An arginine on a loop of the target, the PrcB C-terminal domain from Marininema, sat where the heavy and light chains of an antibody Fv converged. Beside it lay a nonpolar patch, mostly on strands, and a short helical stretch bearing a lysine.

Target sequence: MVSGSDRPSYRLISRGGEKQFHTSILEWVSSAKKERGVHVKEYEGFHYLLIAAGMKPNPGYRLVIEQVREDTVYIRELPPSEGMMTPQVVTYPYLLLRGKGSPPEVLDSITGKQITPSGPDP

Starting design: VH: QVQLVQSGAEVKKPGASVKVSCKVSGYTGRAYGIHWVRQAPGKGLEWMGGFDSPGLPIIYAQKFQGRVTMTEDTSTDTAYMELSSLRSEDTAVYYCATLGINYGDDDYDGPWGQGTLVTVSS VL: QSVVTQPPSVSAAPGQKVTISCSGSSSNIGRNEVSWYQQLPGTAPKLLIYDNDERPSGIPDRFSGSKSGTSATLGITGLQTGDEADYYCGTLDDSLDEDVFGGGTKLTVL

A model of the two together, with the target as the first chain:
Amino acid sequence: MVSGSDRPSYRLISRGGEKQFHTSILEWVSSAKKERGVHVKEYEGFHYLLIAAGMKPNPGYRLVIEQVREDTVYIRELPPSEGMMTPQVVTYPYLLLRGKGSPPEVLDSITGKQITPSGPDP
Amino acid sequence: QVQLVQSGAEVKKPGASVKVSCKVSGYTGRAYGIHWVRQAPGKGLEWMGGFDSPGLPIIYAQKFQGRVTMTEDTSTDTAYMELSSLRSEDTAVYYCATLGINYGDDDYDGPWGQGTLVTVSS
Amino acid sequence: QSVVTQPPSVSAAPGQKVTISCSGSSSNIGRNEVSWYQQLPGTAPKLLIYDNDERPSGIPDRFSGSKSGTSATLGITGLQTGDEADYYCGTLDDSLDEDVFGGGTKLTVL
């Protein structure tokens, strides 16, 4: 029997909010966001869950959470909206969540499979 | 720009329920979490609950646990807050808001809904 | 009362500077980002500062935020009569697992 109050809560870390992190967490975020996949780090009783899209050619790419179910996080990668004008600047889109307890499994909401590295950066 | 547009004012009797809607408009493909905050006449802001991103589990303030239900309909980009077993002290303006969580929007302005007055009187 | 506190009021003359404090603890301001909100009379709150010191689009740079230890500060320079409002700080409290607001500070420009 599990109620909402008994499940790990997830808090989304705002864009730029990591600048207040301890140096070890800040360095981890800076490095981990560059490698497509799911990255977990434990710190002060929280797990930090970084979901990285890897390198993208422009800032129009983003990640969204579709659903959390049975401690599985389903995500979807969205390309730039049709007609969106974007600068040609390399970006590393990611979501950073903070929770307690065991970190969840993270799956692509369309394929149902884990987010895997896309390969070496060009 | 994203705008949060709420349903109209409600007058309720003690013991009834109220359901307030918050439609996210002007959406550009970015996900926004919705929090509910109320303000009794002449009083300060009181957080009731919410989620930092669509798909994340809702977290309820302990004070309202058991009487409030928050939901989202992603097909209509509308969030809902339902408060049951209303009392006269529940008379307040109810707001939906993003609470300063920016997840990749350079034009982020942190929108709040216009507020929904709920009056509970016998 | 709230786990974060603000002075109930501050005042200053047009053109001057004021600061508004928000005092908390290691479970809230000490570990989490602080936001500031302006509520003009009869209106919904508006975000002024997020992530301690970031200004959202449309907020002029005479509004500033900072955080040190378990306290946060909103600064307003070049005061205008239109700045007369209630100001709230907000943050996450890790012990409660709740967002919390300060009690609000009424700014009077006189």

That arginine, target Arg11, formed salt bridges with heavy Asp52, light Asp97 and light Asp99. Binder residues are marked heavy or light and numbered sequentially along each chain. All structures and binding outcomes here were predicted, and none was measured. Each variant was built on the reference, the best design so far, and compared with it.

## Variant 1: heavy 53 and 103

On this prediction, heavy p.Ser53Gly with heavy p.Tyr103Trp would make binding much weaker. In CDR-H2, Ser53 had grazed target Leu12 and Ile65, while Tyr103 of CDR-H3 had rested against target Leu12. The variant could not be placed reliably. A looser backbone or an oversized ring might have been responsible, but the two were not separated. The starting design remained the reference.

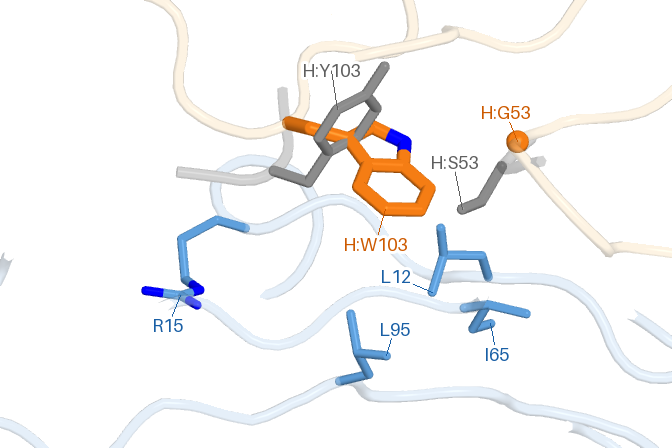
Heavy p.Tyr103Trp and p.Ser53Gly near target Leu12, Arg15, Ile65 and Leu95, with old side chains gray, new ones orange and target residues blue. Dashes in these pictures mark polar contacts in a single prediction; the text counts only contacts that most of the models share.

## Variant 2: heavy 102 and light 54

Heavy p.Asn102Ile with light p.Glu54Gln was likely a wash in predicted binding. Asn102 had hydrogen-bonded through its backbone to target Ser14 and Arg15, and Glu54 had paired with target Lys19. Neither replacement kept a steady contact, the pose shifted, and light Asp51 lost its bond to target Ser14. These polar links therefore seemed dispensable here. Neither mutation was kept.

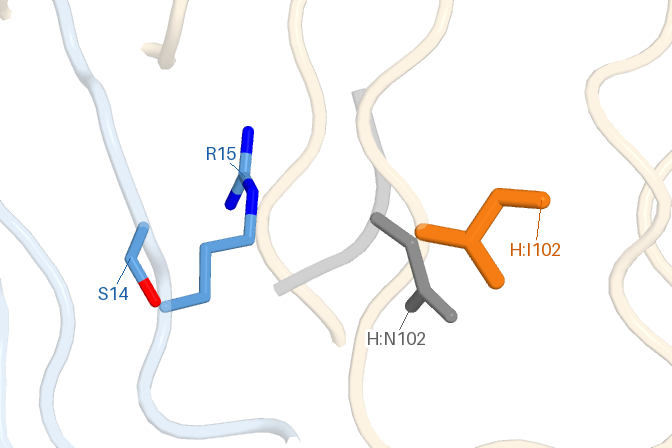
Heavy p.Asn102Ile beside target Ser14 and Arg15.

## Variant 3: heavy 56 and 102

The variant carrying heavy p.Leu56Ala and heavy p.Asn102Ile, set against the reference, was predicted to bind far more weakly. Leu56 of CDR-H2 had nestled among target Tyr10, Ile65 and Leu97, and no dependable pose emerged for the variant. Since Ile102 had been tolerated in variant 2, suspicion fell on the shortened hydrophobic side chain at 56. The pair was dropped.

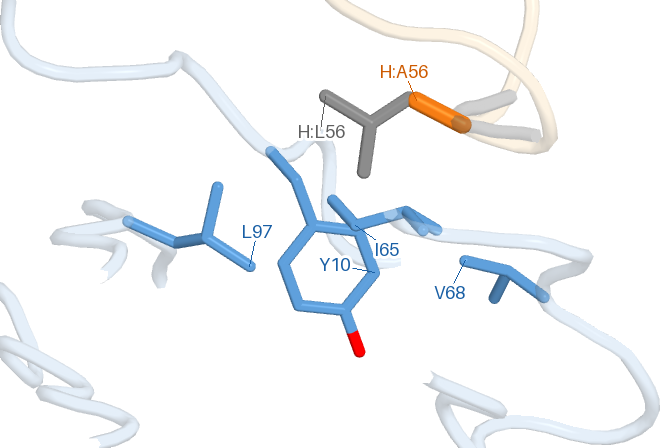
Heavy p.Leu56Ala, laid onto the earlier pose, with target Tyr10, Ile65, Val68 and Leu97.

## Variant 4: heavy 29 and light 92

On this prediction, heavy p.Gly29Ser with light p.Leu92Arg would leave binding about the same. Gly29 had only brushed target Arg62, and serine made no lasting contact. Arg92 lay against target Arg11, as leucine had, and bonded to the backbone of target Leu12, but it brought like charges together. Light Asp97 lost its links to Arg11, while the light Arg31 backbone gained one to target Arg98. Gains and losses may have cancelled, and the reference stood.

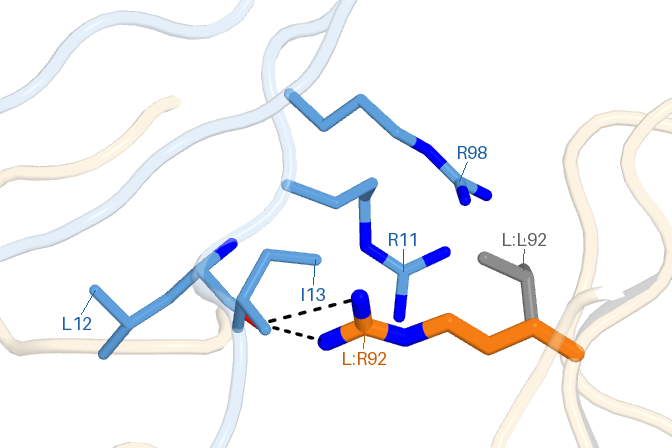
Light p.Leu92Arg with target Arg11, Leu12, Ile13 and Arg98.

## Variant 5: heavy 56

Heavy p.Leu56Glu was likely a setback for predicted binding. The Fv adopted a different pose, in which glutamate lay against target Ser9, away from the leucine's partners Tyr10, Ile65 and Leu97. Burying a carboxylate among nonpolar groups is costly, which probably explained the displacement. Leucine was retained.

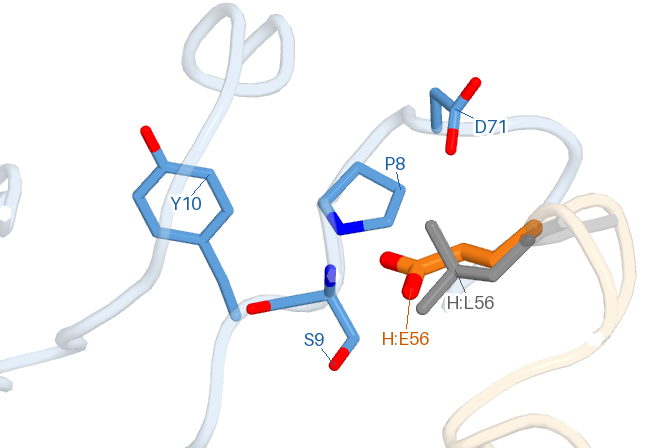
Heavy p.Leu56Glu, with the old binder laid onto the new pose, near target Pro8, Ser9, Tyr10 and Asp71.

## Variant 6: light 33 and 97

Compared with the reference, the variant with light p.Glu33Val and light p.Asp97Asn was predicted to bind more tightly. In CDR-L1, Glu33 had pressed against target Gly17 and Gln20, which valine merely skimmed. In CDR-L3, Asn97 gave up the salt bridge to target Arg11 but hydrogen-bonded to it and to the backbone of target Ser9. Light Arg31 gained contacts with target Gln20 and Phe46, and heavy Asn102 lost its bond to target Ser14.

Shedding acidic groups that were costly to desolvate may have helped, though neither mutation could be credited alone. Both entered the new reference.

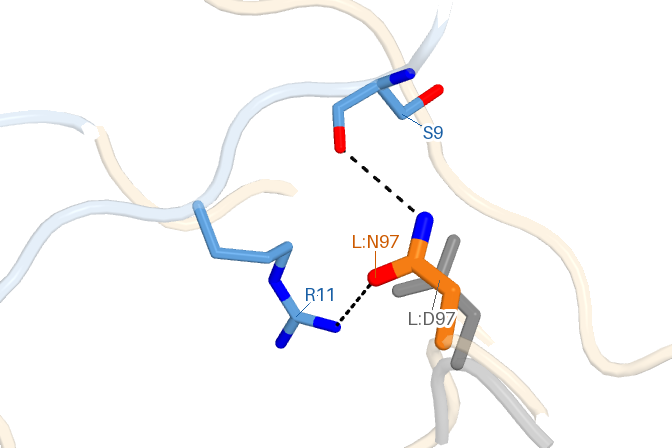
Light p.Asp97Asn beside target Ser9 and Arg11.

## Variant 7: heavy 56

On this prediction, heavy p.Leu56Ala alone would make binding weaker. Leucine had by now been touching target Leu12, Ile65 and Leu97, whereas alanine reached only target Val68. The pose shifted, and although heavy Ile101 met target Arg15, light Arg31 and Asp51 lost hydrogen bonds. A methyl group was apparently too small to anchor the loop in this patch, and the mutation was discarded.

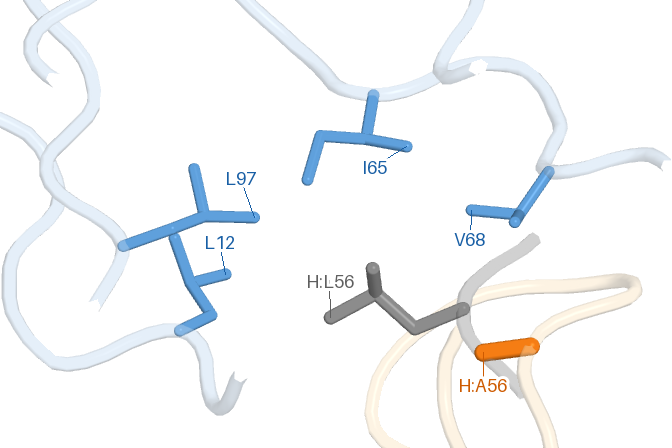
Heavy p.Leu56Ala with target Leu12, Ile65, Val68 and Leu97.

## Variant 8: heavy 57

Heavy p.Pro57Tyr was likely an improvement in predicted binding. Proline had contacted only target Val68. Tyrosine kept that contact and spread across target Pro8, Ser9 and Tyr10, although heavy Asp52 no longer lay snugly against target Arg11. Aromatic rings sit well against proline and other rings, so the broader coverage plausibly supplied the gain. Tyr57 was carried forward.

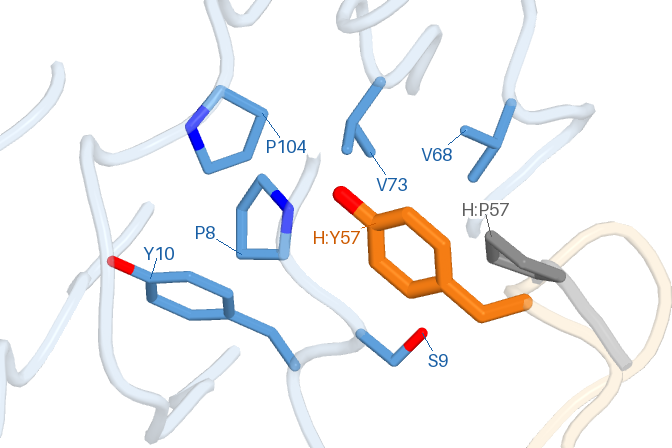
Heavy p.Pro57Tyr with target Pro8, Ser9, Tyr10 and Val68.

## Variant 9: heavy 100

The heavy p.Gly100Tyr variant and the reference were predicted to bind about equally. This CDR-H3 glycine had made no consistent contact, and tyrosine reached target Ser14. Heavy Asp52 also settled against target Arg11, and heavy Tyr103 against target Arg15. The contacts did not explain why these additions brought no benefit. Glycine stayed.

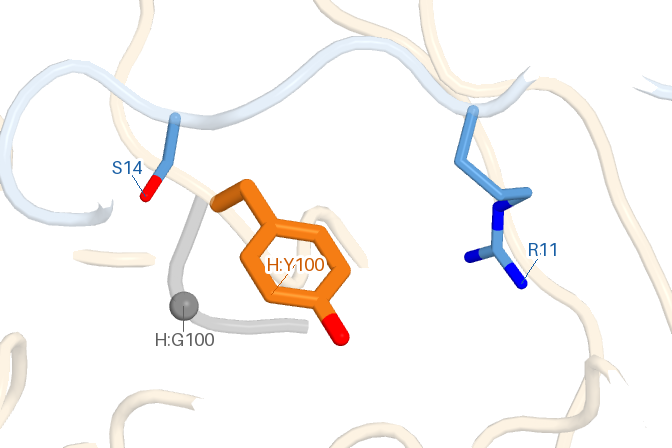
Heavy p.Gly100Tyr near target Arg11 and Ser14.

## Variant 10: heavy 55

On this prediction, heavy p.Gly55Leu would make binding much weaker. Gly55 of CDR-H2 had formed a backbone-to-backbone hydrogen bond with target Val68, on a strand. Leucine touched target Tyr10 and Val68 but lost that bond. As the pose moved, light Asp51 left target Gly16 and light Glu54 parted from target Lys19. The close approach of the backbones probably left no room for a side chain, and the reference was unchanged.

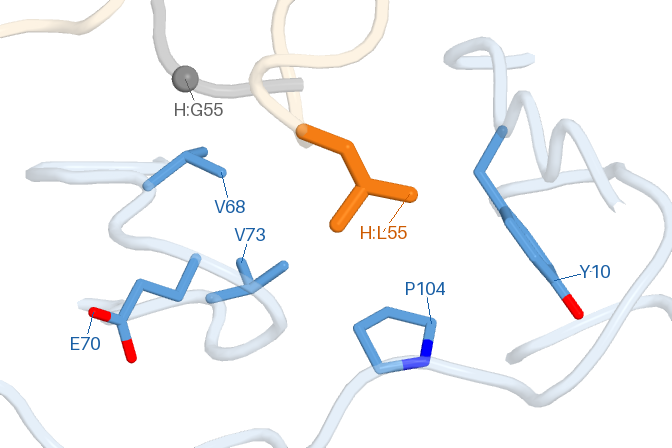
Heavy p.Gly55Leu, with the old binder laid onto the new pose, near target Tyr10, Val68, Glu70 and Val73.

## Variant 11: heavy 56 and light 99

Heavy p.Leu56Ile with light p.Asp99Trp was likely a major setback for predicted binding. Isoleucine kept the contact with target Ile65 and added target Pro8 and Val68, but tryptophan forfeited the salt bridge to target Arg11 and found no stable partner. In the shifted pose, heavy Tyr57 and Asn102 gained contacts, while heavy Asp52 lost its hold on target Leu12 and heavy Gly55 its bond to Val68. The missing charge, the altered branching or both could have been at fault. Neither mutation was kept.

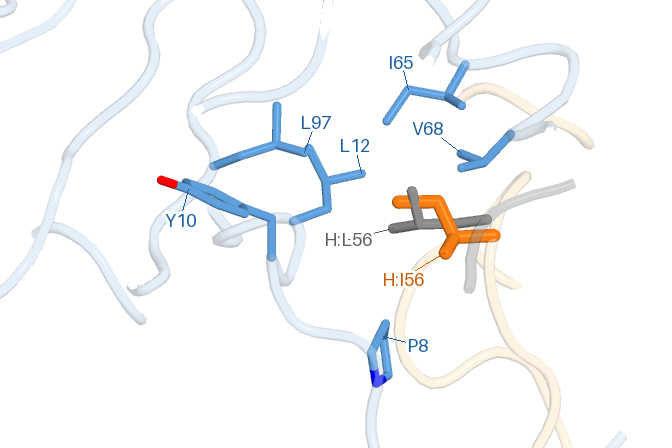
Heavy p.Leu56Ile with target Pro8, Leu12, Ile65, Val68 and Leu97.

## Variant 12: heavy 102 and light 33

Against the reference, the variant with heavy p.Asn102Pro and light p.Val33Trp was predicted to bind more tightly. Asn102 had only glanced off target Ser14 and Arg15, and proline made no steady contact. Where valine had skimmed the helical stretch, tryptophan lay across target Ile13, Arg15, Gly16 and Gln20. Arg15 also gained a salt bridge with heavy Asp52 and a bond to the heavy Leu99 backbone, while heavy Ile59 and light Asn97 let go of target Ser9.

The broad indole probably suited a surface left open by glycine, though proline may also have helped by stiffening CDR-H3. Both were carried forward.

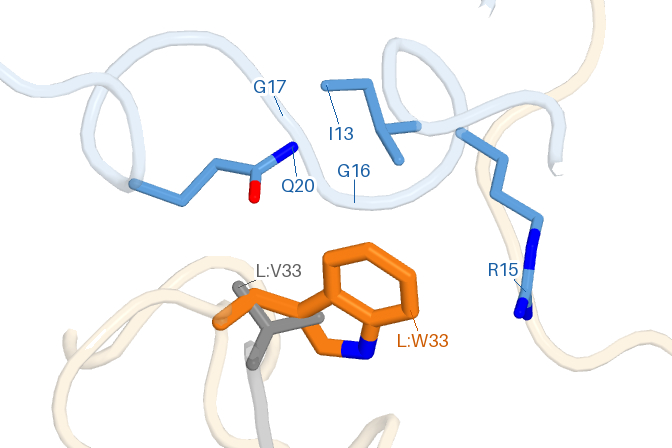
Light p.Val33Trp with target Ile13, Arg15, Gly16, Gly17 and Gln20.

## Variant 13: light 53 and 97

On this prediction, light p.Asp53Tyr with light p.Asn97Ser would make binding far weaker. Asp53 of CDR-L2 had formed a salt bridge with target Lys19, and Asn97 had lain against target Arg11, bonding to it through its own backbone. No trustworthy pose resulted. Lost charge pairing was a plausible cause, but the shorter serine could not be excluded. The reference stood.

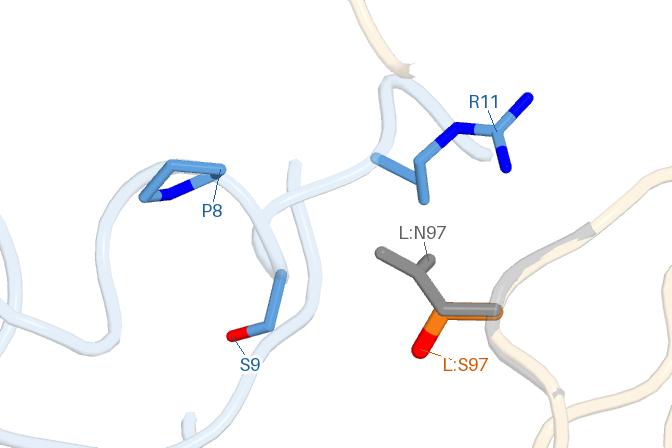
Light p.Asn97Ser, laid onto the earlier pose, with target Pro8, Ser9 and Arg11.

## Variant 14: heavy 55 and 99

Heavy p.Gly55Ser with heavy p.Leu99Tyr was likely a severe setback for predicted binding. Both original residues had bonded through their backbones, Gly55 to target Val68 and Leu99 to target Arg15. The variant's placement was uncertain. Even serine may have been too large at 55, although the tyrosine could also have disturbed CDR-H3. Both were dropped.

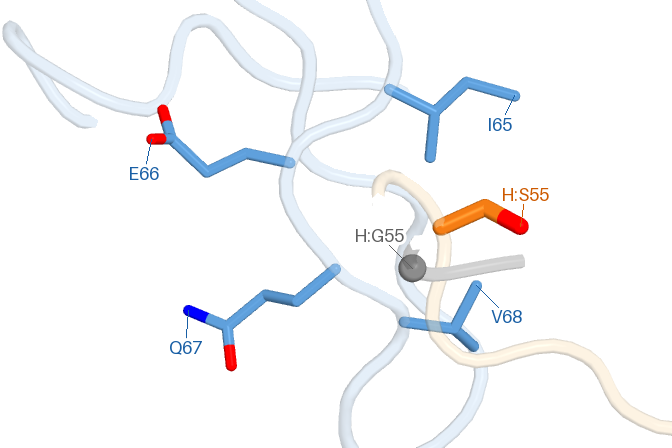
Heavy p.Gly55Ser, laid onto the earlier pose, beside target Ile65, Glu66, Gln67 and Val68.

## Variant 15: light 33 and 98

The variant with light p.Trp33Leu and light p.Glu98Tyr was predicted to bind much more weakly than the reference. Leucine reached only target Gly17 and Gln20, giving up the tryptophan's contacts with Ile13, Arg15 and Gly16. Glu98 had grazed target Arg11, and tyrosine held nothing steadily. The pose shifted, heavy Asp52 lost target Arg15 while leaning onto Arg11, and heavy Leu56 left target Leu97. This fitted a role for the indole in organizing Arg15, without isolating it. Neither mutation was retained.

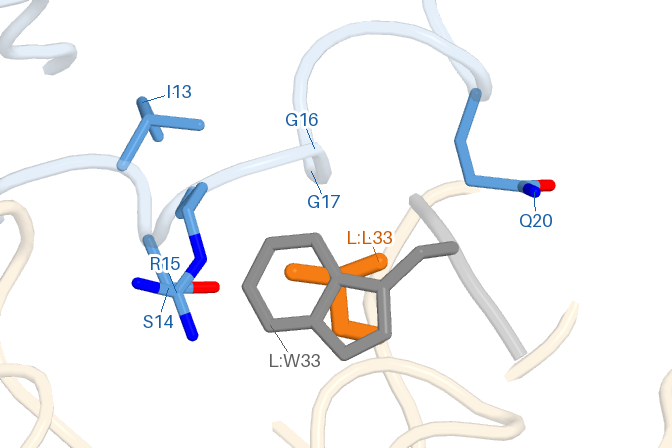
Light p.Trp33Leu with target Ile13, Arg15, Gly16, Gly17 and Gln20.

## Variant 16: heavy 55 and light 51

On this prediction, heavy p.Gly55Tyr with light p.Asp51His would make binding much weaker. Gly55 had bonded to target Val68, and Asp51 had accepted hydrogen bonds from the backbone of target Glu18, Lys19 and Gln20. The variant yielded no credible pose. Histidine would poorly replace a carboxylate gathering backbone amides, and tyrosine probably crowded the strand, so either might have sufficed. The reference was kept.

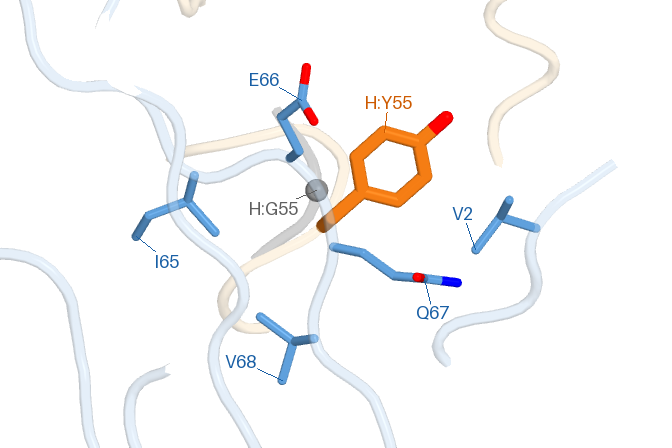
Heavy p.Gly55Tyr beside target Ile65, Glu66, Gln67 and Val68.

## The resulting design

Variant 12 was the best overall, with a confidently modelled interface and far better predicted binding than the start. It carried heavy p.Pro57Tyr and p.Asn102Pro, and light p.Glu33Trp (by way of valine) and p.Asp97Asn.

Final design: VH: QVQLVQSGAEVKKPGASVKVSCKVSGYTGRAYGIHWVRQAPGKGLEWMGGFDSPGLYIIYAQKFQGRVTMTEDTSTDTAYMELSSLRSEDTAVYYCATLGIPYGDDDYDGPWGQGTLVTVSS VL: QSVVTQPPSVSAAPGQKVTISCSGSSSNIGRNWVSWYQQLPGTAPKLLIYDNDERPSGIPDRFSGSKSGTSATLGITGLQTGDEADYYCGTLDDSLNEDVFGGGTKLTVL

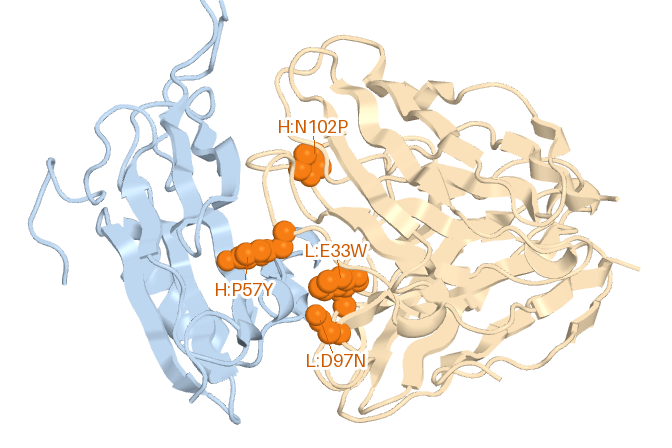
The whole final complex, with the target pale blue, the binder pale orange and side chains that differ from the start as orange spheres.

The predictions favored a close-fitting CDR-H2, with glycine at heavy 55 for the backbone bond to target Val68, leucine at heavy 56 against target Ile65 and Leu97, and tyrosine at heavy 57 over target Pro8 and Tyr10. Single mutations supported each of these choices.

On evidence from paired mutations, they also favored tryptophan at light 33 beside target Arg15, proline at heavy 102 and a neutral amide at light 97. The modelled interface placed carboxylates at heavy 52 and light 99 for target Arg11 and Arg15, at light 51 for the helical backbone, at light 53 for target Lys19 and at light 94 for target Arg98.

The predictions argued against adding a side chain at heavy 55, shrinking or charging heavy 56, and trading the acids at light 51, 53 or 99 for rings, though those trades were never tested alone. Extra contacts, as at heavy 100, did not by themselves improve predicted binding.